Tuning an antibody against a Cutibacterium avidum beta-ketoacyl synthase

The starting design is an antibody Fv that rests loops from both chains on a small, strand-rich target, a beta-ketoacyl synthase sequence from Cutibacterium avidum that may be just one domain. Every structure and outcome here is computed, and none has been checked by experiment.

Target: MVMTVRARGSKASWKVLAGDQIIGRLDRWITARGMRFYSAIAYHPTTGTPIRLEASSDMSERIELILRAWHDPESYTPHSPW

Starting design: VH: EVKLQQSGAELVKPGASVKLSCTASGFTSTQSYMHWVKQRPGQGLEWIGRIYLGNGNIKYDPKFQGKATITVDMYSNIAYLRLTSLTSEDTAVYYCGRQDLVDDDFLWGAGTTVTVSS VL: DIELTQSPSSVPVTLGESVSISCRSSTSDPLLAGNRFIYWFLQRPGQSPQLLIYYDSNRASGVSDRFSGSGSGTDFTLRISRVEAGDFGVYYCLQLSVTPHTFGSGTKLEIK

The predicted pose of the binder on its target:
């Protein structure tokens, strides 16, 4: 099944959706030197737990990473005793 | 509009069990959690656990393992909190709270008072 | 487990003043601090809590723009401008980043 993935949001914060499902979120950060980068989380598809992903200056790359984590969350979930 | 209705107050004896209910009405999304929260008289809020409405996955605070059991009936849209082996320490108001991941809303029930009288 | 320490624990405020409430996480690990997963609630006397701020800095529907949230790393702040009578009660932060989820210790806003 092909899912339509889109980012919806304001100028600094977006929800990443696949159809009617939220699969992740993006936030834009600006460094003191004016460089933009995007932090990302993916939601775990069965628990809803946020999975923090590495930041990047490439928003589209972060959207793709969110989609990958949605489909394979165990590869992106850090081991946690808590 | 989603509303949460909680069951009525409970007056119970030590050692007994109670089952509290929280009924969701209106539109409900499966990408949401139902949380249970304890508040002792004059004290702050204490998280008990949550159940994911998408598949029933449950997490508890370790302090409530064995004390509390969270369940949901998806057919009736009722979430339950069962408390066992009641002591005076269980006297509190118990809230349900619904966290919606799609719209980021967090809606609270009015709470159910449980009084454990020795 | 993550502890959230709120300060001050109580603050008397005159109507029309501004006030800031702090919520600090016990962890220094950015992955665990949950800097965007901080929610703020107001519990007015005799009522259940009410959502004010979600996901760090977003106001819930119907919440006055007198309320604003911000955060950096492990420190989070709720600011209330021009305090009104309806703002008195106890404020709680909540982290929804990792389980077990934890509430802050609470800050009571009272008339003085």
């Amino acid at each position: 099944m092909v899912m339509t993935v889109r980012a919806r949001g304001s100028k600094a914060s977006w929800k990443v959706l696949a159809g009617d499902q939220i699969i992740g979120r993006l936030d834009r950060w600006i460094t003191a030197r004016g460089m933009r980068f995007y932090s990302a989380i993916a939601y775990h598809p069965t628990t809803g737990t946020p999975i923090r992903l590495e930041a990047s200056s490439d928003m589209s790359e972060r959207i793709e990473l969110i989609l990958r984590a949605w489909h394979d969350p165990e590869s992106y979930t850090p081991h946690s005793p808590w | 509009e989603v509303k949460l209705q909680q069951s009525g107050a409970e007056l119970v004896k030590p050692g007994a069990s109670v089952k509290l209910s929280c009924t969701a009405s209106g539109f409900t999304s499966t990408q949401s959690y139902m949380h249970w929260v304890k508040q002792r008289p004059g004290q702050g809020l204490e998280w008990i656990g949550r159940i994911y409405l998408g598949n029933g996955n449950i997490k508890y605070d370790p302090k409530f393992q064995g004390k509390a059991t969270i369940t949901v009936d998806m057919y009736s849209n009722i979430a339950y909190l069962r408390l066992t082996s009641l002591t005076s320490e269980d006297t509190a108001v118990y809230y349900c709270g619904r966290q919606d991941l799609v719209d980021d809303d967090f809606l609270w029930g009015a709470g159910t008072t449980v009084t454990v009288s020795s | 487990d993550i502890e959230l320490t709120q300060s001050p624990s109580s603050v008397p405020v005159t109507l029309g003043e501004s006030v800031s409430i702090s919520c600090r996480s016990s962890t220094s690990d950015p992955l665990l601090a949950g800097n965007r997963f901080i929610y703020w609630f107001l519990q007015r006397p005799g009522q259940s809590p009410q959502l004010l701020i979600y996901y760090d800095s977003n106001r819930a529907s119907g919440v006055s723009d007198r309320f604003s949230g911000s955060g950096s790393g492990t420190d989070f702040t709720l600011r209330i401008s021009r305090v009104e009578a309806g703002d008195f009660g106890v404020y709680y932060c909540l982290q929804l980043s990792v389980t077990p989820h934890t509430f802050g210790s609470g800050t009571k806003l009272e008339i003085k």

Heavy and light chain residues carry the prefixes H: and L:, and target residues have none. Numbering is sequential along each chain, not by an antibody scheme.

The heavy chain covers the T46 to T49 stretch and reaches Q21, I22 and Y43, with H:D104 forming salt bridges to K15 and R25. The light chain lies against R25, D27, W29, I41, P50, R52 and W82. Each variant is compared with the parent sequence, meaning the best design so far.

Rank L to I at positions H:101 and L:32 against the parent sequence: which is predicted to bind more strongly? Result: The parent sequence. H:L101 packs against Y43, while L:L32 has no steady contact. The variant cannot be placed reliably on the target. Isoleucine branches closer to the backbone, which might disturb either loop.

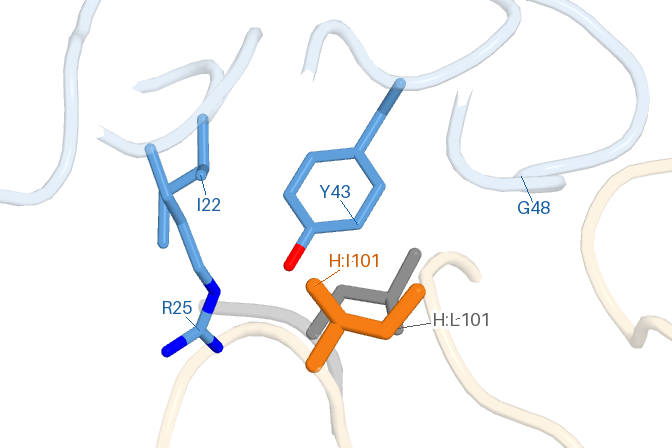
L to I at H:101 near I22, R25, Y43 and G48, with the old side chain gray, the new one orange and target residues blue. These views use one predicted model apiece and draw its polar contacts as dashes; only those that persist from model to model count as bonds in the text.

Is it correct to say that D to M at position H:104 with F to E at position L:37 outperforms the parent sequence? Result: Incorrect; it is predicted to underperform, and has no dependable pose. The mutations remove the salt bridges to K15 and R25 and put a charge where a ring packs on I41 and P50. Burying glutamate against nonpolar residues is plausibly costly, though neither change is isolated.

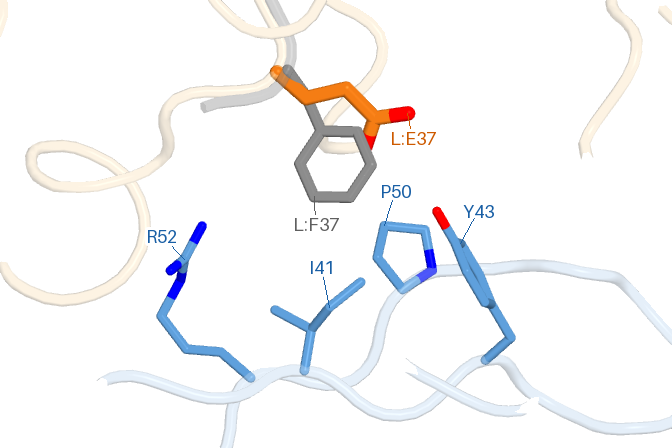
F to E at L:37, overlaid on the parent pose near I41, Y43, P50 and R52.

Are L to V at position L:32 and Y to K at position L:55 together favourable or unfavourable for binding? Result: Unfavourable in the model, which settles on no clear pose. L:L32 has no steady contact to lose, but L:Y55 packs on R25 and D27 and hydrogen bonds to D27. Lysine gives up the flat ring and may be repelled by R25.

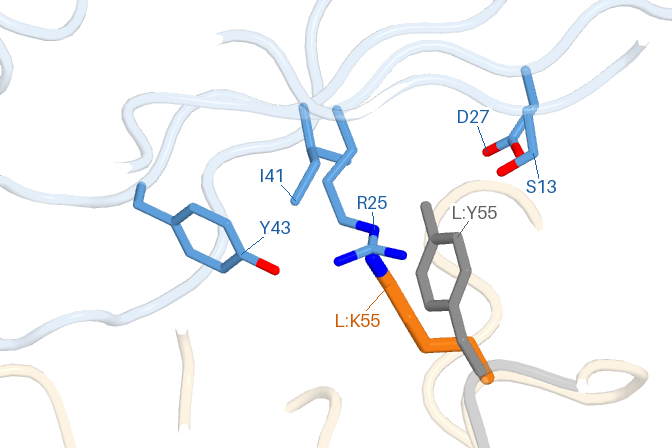
Y to K at L:55, overlaid on the parent pose near R25, D27, I41 and Y43.

Which is expected to bind more strongly, G to R at position L:34 or the parent sequence? Result: The parent sequence. The glycine makes no steady contact in this pose, and the variant's placement is uncertain, so contacts do not explain the drop.

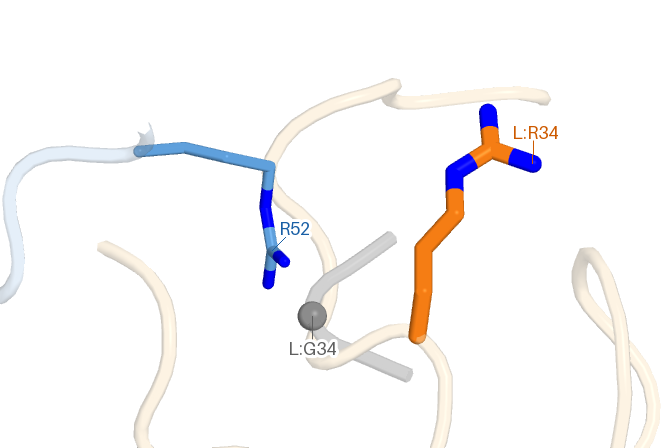
G to R at L:34, overlaid on the parent pose near R52.

Does Y to K at position H:52 with R to Y at position L:36 outperform the parent sequence? Result: No; predicted binding is weaker. H:Y52 lies across T46, T47 and G48, while L:R36 packs on W29 and forms a salt bridge with D27. With both replaced, no reliable pose emerges. A flexible lysine may cover the threonine loop less well than a ring.

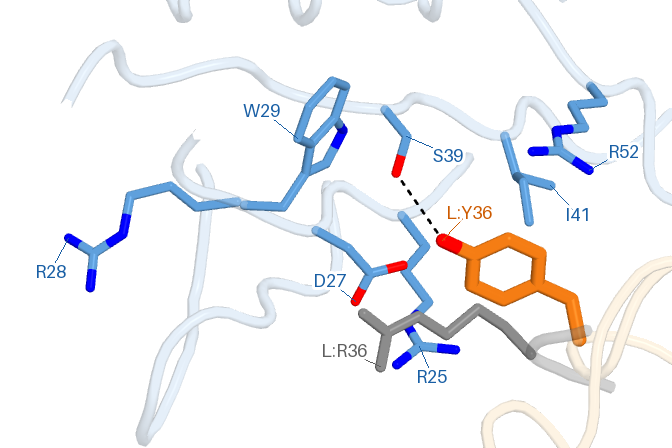
R to Y at L:36, with D27, W29, I41 and R52 among the target residues nearby.

State whether N to L at position H:55 is favourable or unfavourable for binding. Result: Unfavourable, by prediction. H:N55 packs on T46 and hydrogen bonds to its backbone. Leucine is similar in size but cannot make that bond, and the variant lacks a trustworthy pose. This single mutation suggests that the polar amide matters.

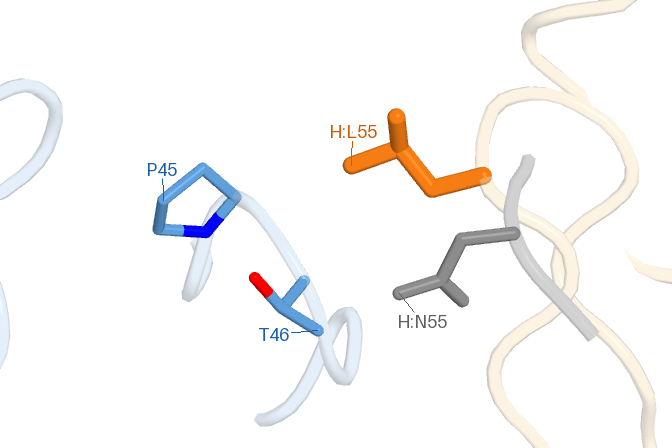
N to L at H:55 beside P45 and T46.

Rank Y to A at position H:33 with L to F at position L:32 against the parent sequence. Result: The parent sequence is predicted to bind more strongly, and the variant's position is unresolved. L:L32 has no steady contact, whereas H:Y33 hydrogen bonds to the backbone of T47, G48 and T49. Alanine has neither the reach nor the hydroxyl, making it the likelier culprit.

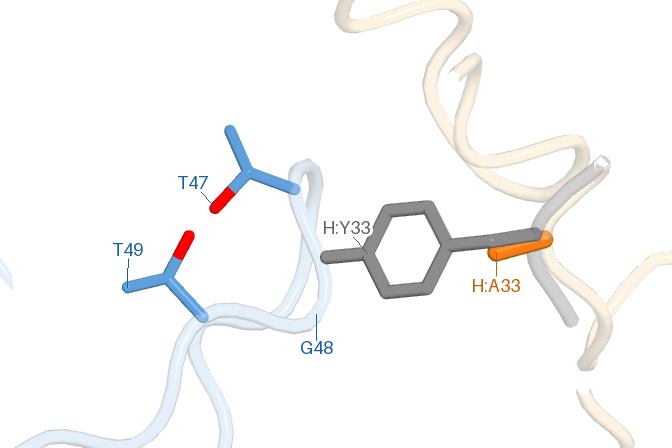
Y to A at H:33, overlaid on the parent pose near T47, G48 and T49.

Is it correct that N to H at position L:35 with Y to N at position L:55 beats the parent sequence? Result: Incorrect; it is expected to underperform, with no convincing pose. L:N35 only grazes W29 and R52. Asparagine at L:55 can still hydrogen bond, but is probably too small to replace the tyrosine against R25 and D27.

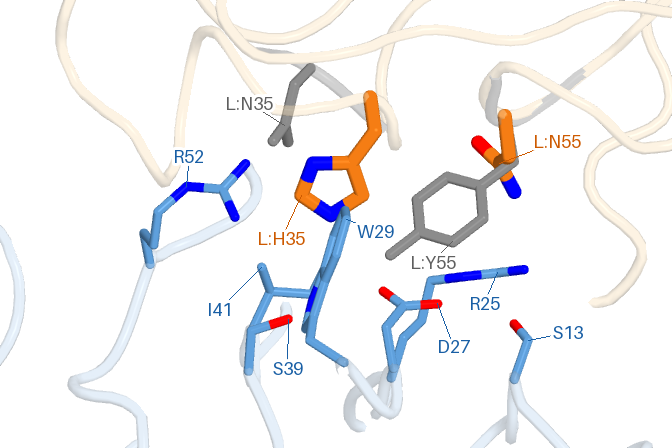
N to H at L:35 and Y to N at L:55, overlaid on the parent pose near R25, D27, W29 and R52.

Are Y to N at position H:52 and T to H at position L:99 favourable or unfavourable as a pair? Result: Unfavourable in the prediction, and the variant cannot be positioned with confidence. L:T99 has no steady contact, so suspicion falls on losing the broad ring that covers T46 to G48.

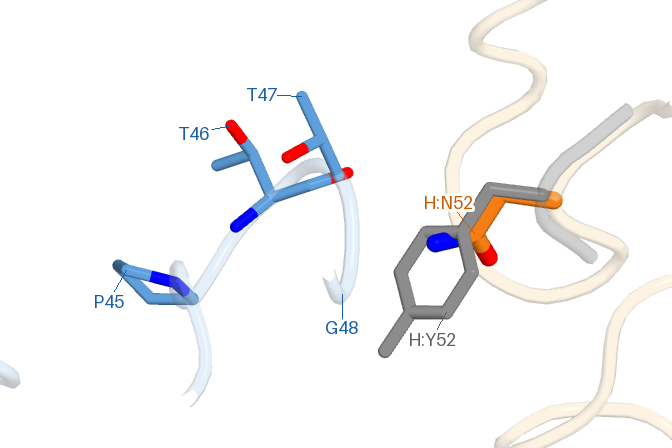
Y to N at H:52, overlaid on the parent pose near P45, T46, T47 and G48.

Which is predicted to bind more strongly, R to Q at position L:36 or the parent sequence? Result: The variant appears stronger and becomes the parent sequence. The contacts of L:R36 with D27 and W29 go, the pose shifts, and the backbone of L:Q36 hydrogen bonds to R52. L:N35 now bonds to the R52 backbone, L:F37 packs on R52, and L:Y55 on I41.

In exchange, L:Y55 loses its bond to D27, and H:N55 and H:N57 stop packing on T46 and T47. The benefit seems to come from reseating the loop, perhaps because a neutral residue is no longer tethered to D27 or repelled by R52.

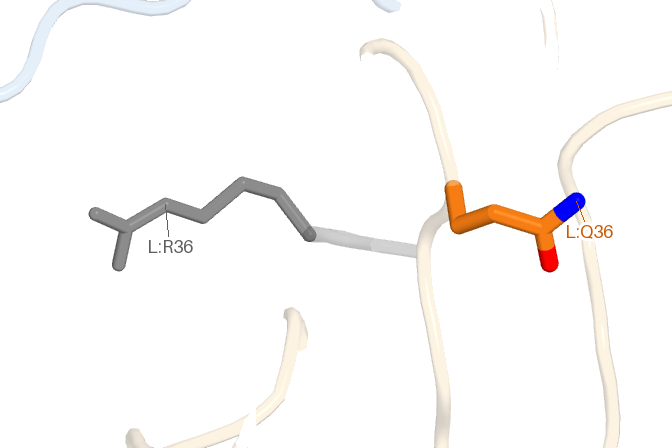
R to Q at L:36, with the old binder overlaid on the new pose and no target residue close enough to draw.

Does Q to N at position H:31 with Y to N at position H:52 outperform the parent sequence? Result: No; it is predicted to be far weaker, with no reliable pose. H:Q31 packs on Q21 and bonds to the I22 backbone, which a shorter amide may not reach. The ring over T46 to G48 disappears too, so the losses may compound.

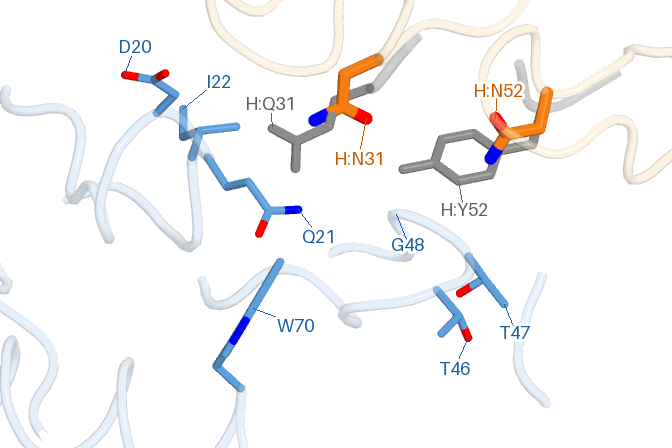
Q to N at H:31 and Y to N at H:52, overlaid on the parent pose near Q21, I22 and T46 to G48.

State whether G to R at position H:54 with V to Y at position L:98 is favourable or unfavourable. Result: Favourable in the model, and both are carried forward. Where glycine has no steady contact, H:R54 packs on Q21 and hydrogen bonds to it. L:98 merely trades a glancing touch on W82 for one on P78, while L:L32 gains packing on P78. The long, polar arginine looks the likelier contributor, though it is not tested alone.

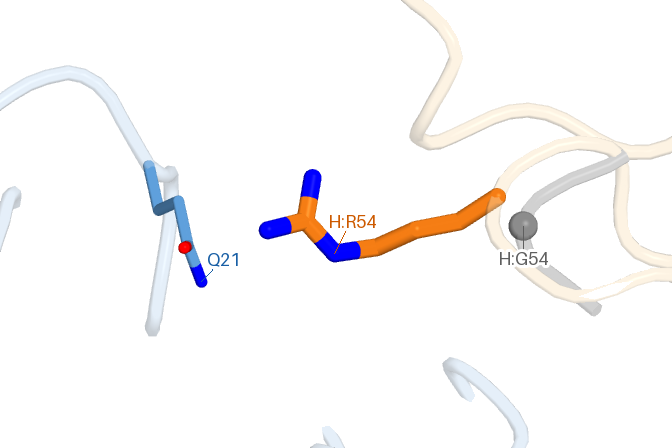
G to R at H:54 beside Q21.

Rank R to S at position H:54 with F to L at position L:37 against the parent sequence. Result: The parent sequence has the stronger predicted binding. Serine makes no steady contact, apparently falling short of Q21. Leucine keeps I41 and P50 but loses R52, and the backbone bond from L:Q36 to R52 also goes. An aromatic face may suit that arginine better.

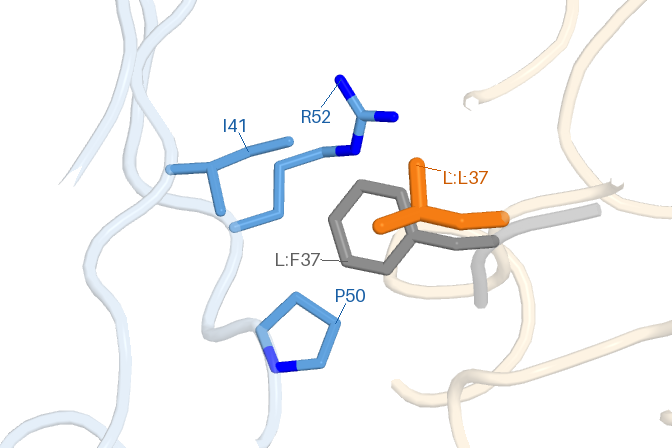
F to L at L:37 beside I41, P50 and R52.

Is it correct that G to R at position L:34 with Y to F at position L:54 outperforms the parent sequence? Result: Correct, by prediction, and this becomes the parent sequence. L:34 keeps its backbone hydrogen bond to R52, and framework position L:54 brushes R25 with either ring, so contacts do not explain the gain. The same arginine fared worse in the starting design; the shifted pose or the accompanying phenylalanine may make the difference.

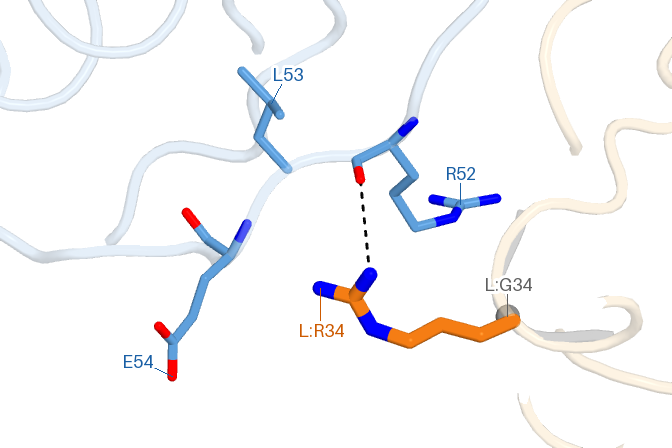
G to R at L:34 near R52, L53 and E54.

Are R to D at position H:50 and D to W at position H:104 together favourable or unfavourable? Result: Favourable as modelled, and both are kept. H:50 goes from grazing T47 and T49 to no steady contact. H:W104 gives up the salt bridges but packs on A7, K15, I22 and R25 and hydrogen bonds to Y43. L:F54 now packs on R25 and L:N58 bonds to it, while L:Y55 leaves P50.

Lysine and arginine have long nonpolar stems, and a broad ring against them plausibly outweighs exposed ion pairs. A contribution from H:D50 cannot be excluded.

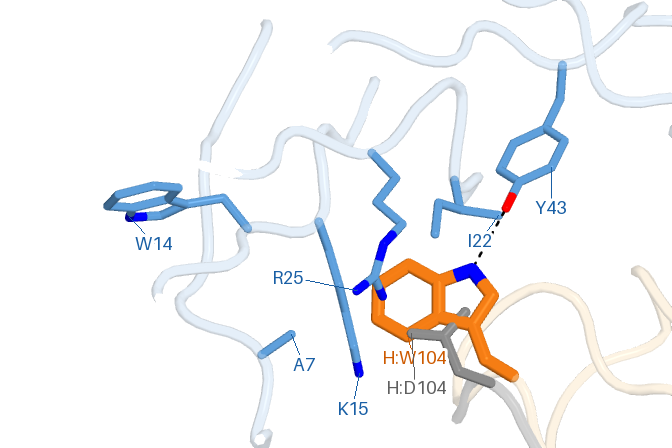
D to W at H:104 among A7, W14, K15, I22, R25 and Y43.

Which is expected to bind more strongly, R to G at both positions H:54 and L:34 or the parent sequence? Result: The parent sequence. H:G54 loses Q21. L:R34 by now packs on R52 and also bonds to that residue's backbone, whereas glycine retains only the bond from its own backbone. H:Y33 stops packing on G48 as well. At least one of the arginines appears useful.

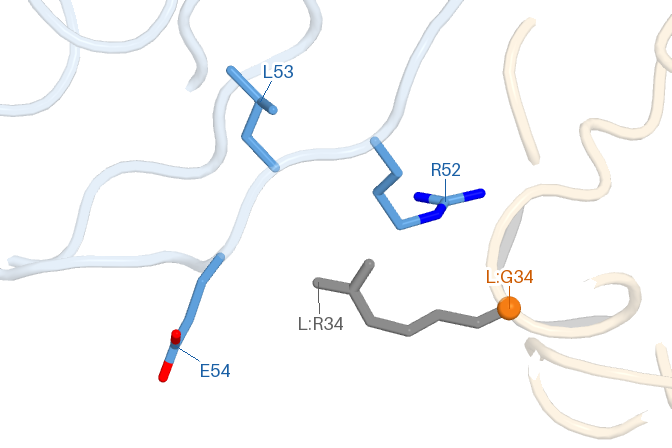
R to G at L:34 near R52, L53 and E54.

Does Q to L at position L:36 with Y to G at position L:55 outperform the parent sequence? Result: No; predicted binding is much weaker. Leucine preserves the backbone bond to R52. L:Y55, however, packs on R25 and I41 and hydrogen bonds to Y43, and glycine does none of this, probably leaving a gap. A new salt bridge from H:D103 to K15 and packing of L:I2 on W82 do not compensate.

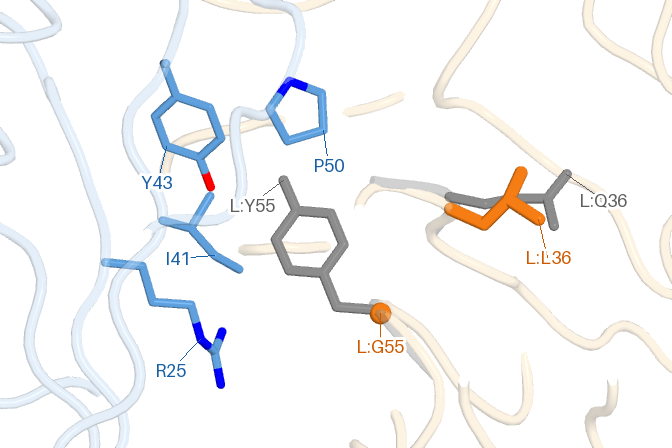
Y to G at L:55 and Q to L at L:36 near R25, I41, Y43 and P50.

State whether F to L at position L:54 with Y to F at position L:55 is favourable or unfavourable. Result: Strongly unfavourable in the model. L:L54 only skims R25, where phenylalanine packs against it. L:F55 packs on R25, I41 and P50 but has no hydroxyl for Y43. L:N58 switches its bond from R25 to D27, and H:D103 gains a salt bridge to K15. The missing hydroxyl and the looser hold on R25 may both matter.

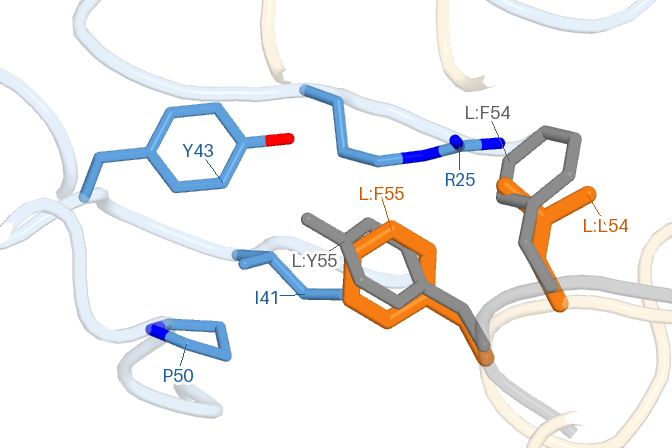
Y to F at L:55 and F to L at L:54 near R25, I41, Y43 and P50.

The best design overall carries H:D50, H:R54, H:W104, L:R34, L:Q36, L:F54 and L:Y98. It is predicted to bind far better than the starting design, with a confidently modelled interface.

Final design: VH: EVKLQQSGAELVKPGASVKLSCTASGFTSTQSYMHWVKQRPGQGLEWIGDIYLRNGNIKYDPKFQGKATITVDMYSNIAYLRLTSLTSEDTAVYYCGRQDLVDWDFLWGAGTTVTVSS VL: DIELTQSPSSVPVTLGESVSISCRSSTSDPLLARNQFIYWFLQRPGQSPQLLIFYDSNRASGVSDRFSGSGSGTDFTLRISRVEAGDFGVYYCLQLSYTPHTFGSGTKLEIK

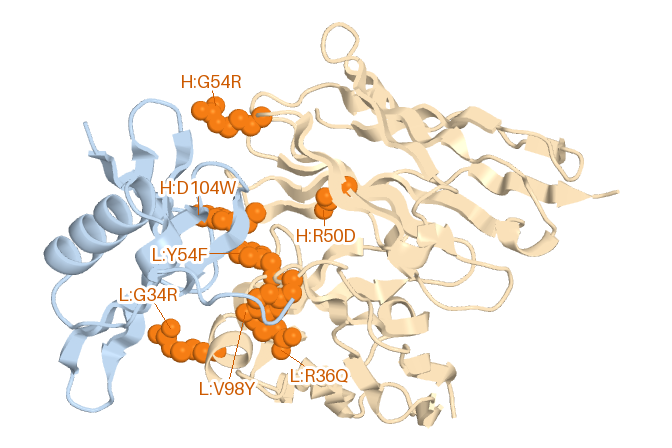
The final complex, with the target pale blue, the binder pale orange and side chains that differ from the start as orange spheres.

The predictions favour aromatic cover for the patch around K15, I22, R25, I41 and Y43: tryptophan at H:104, phenylalanine at L:54 and tyrosine at L:55, with the tryptophan and tyrosine both bonding to Y43. The T46 to T49 stretch suits tyrosines at H:33 and H:52 and an amide at H:55, offering packing and hydrogen bonds to the target backbone. Q21 suits long polar side chains, glutamine at H:31 and arginine at H:54. Around R52, the model prefers backbone bonds from L:34 to L:36, with neutral glutamine at L:36 and phenylalanine at L:37.

The predictions argue against shrinking the interface rings, removing the polar group at H:55 or L:55, or placing a charge against I41 and P50. They also suggest that the starting salt bridges need not be preserved. Most mutations come in pairs, so these preferences are firmest at H:55 and L:36, where single changes support them.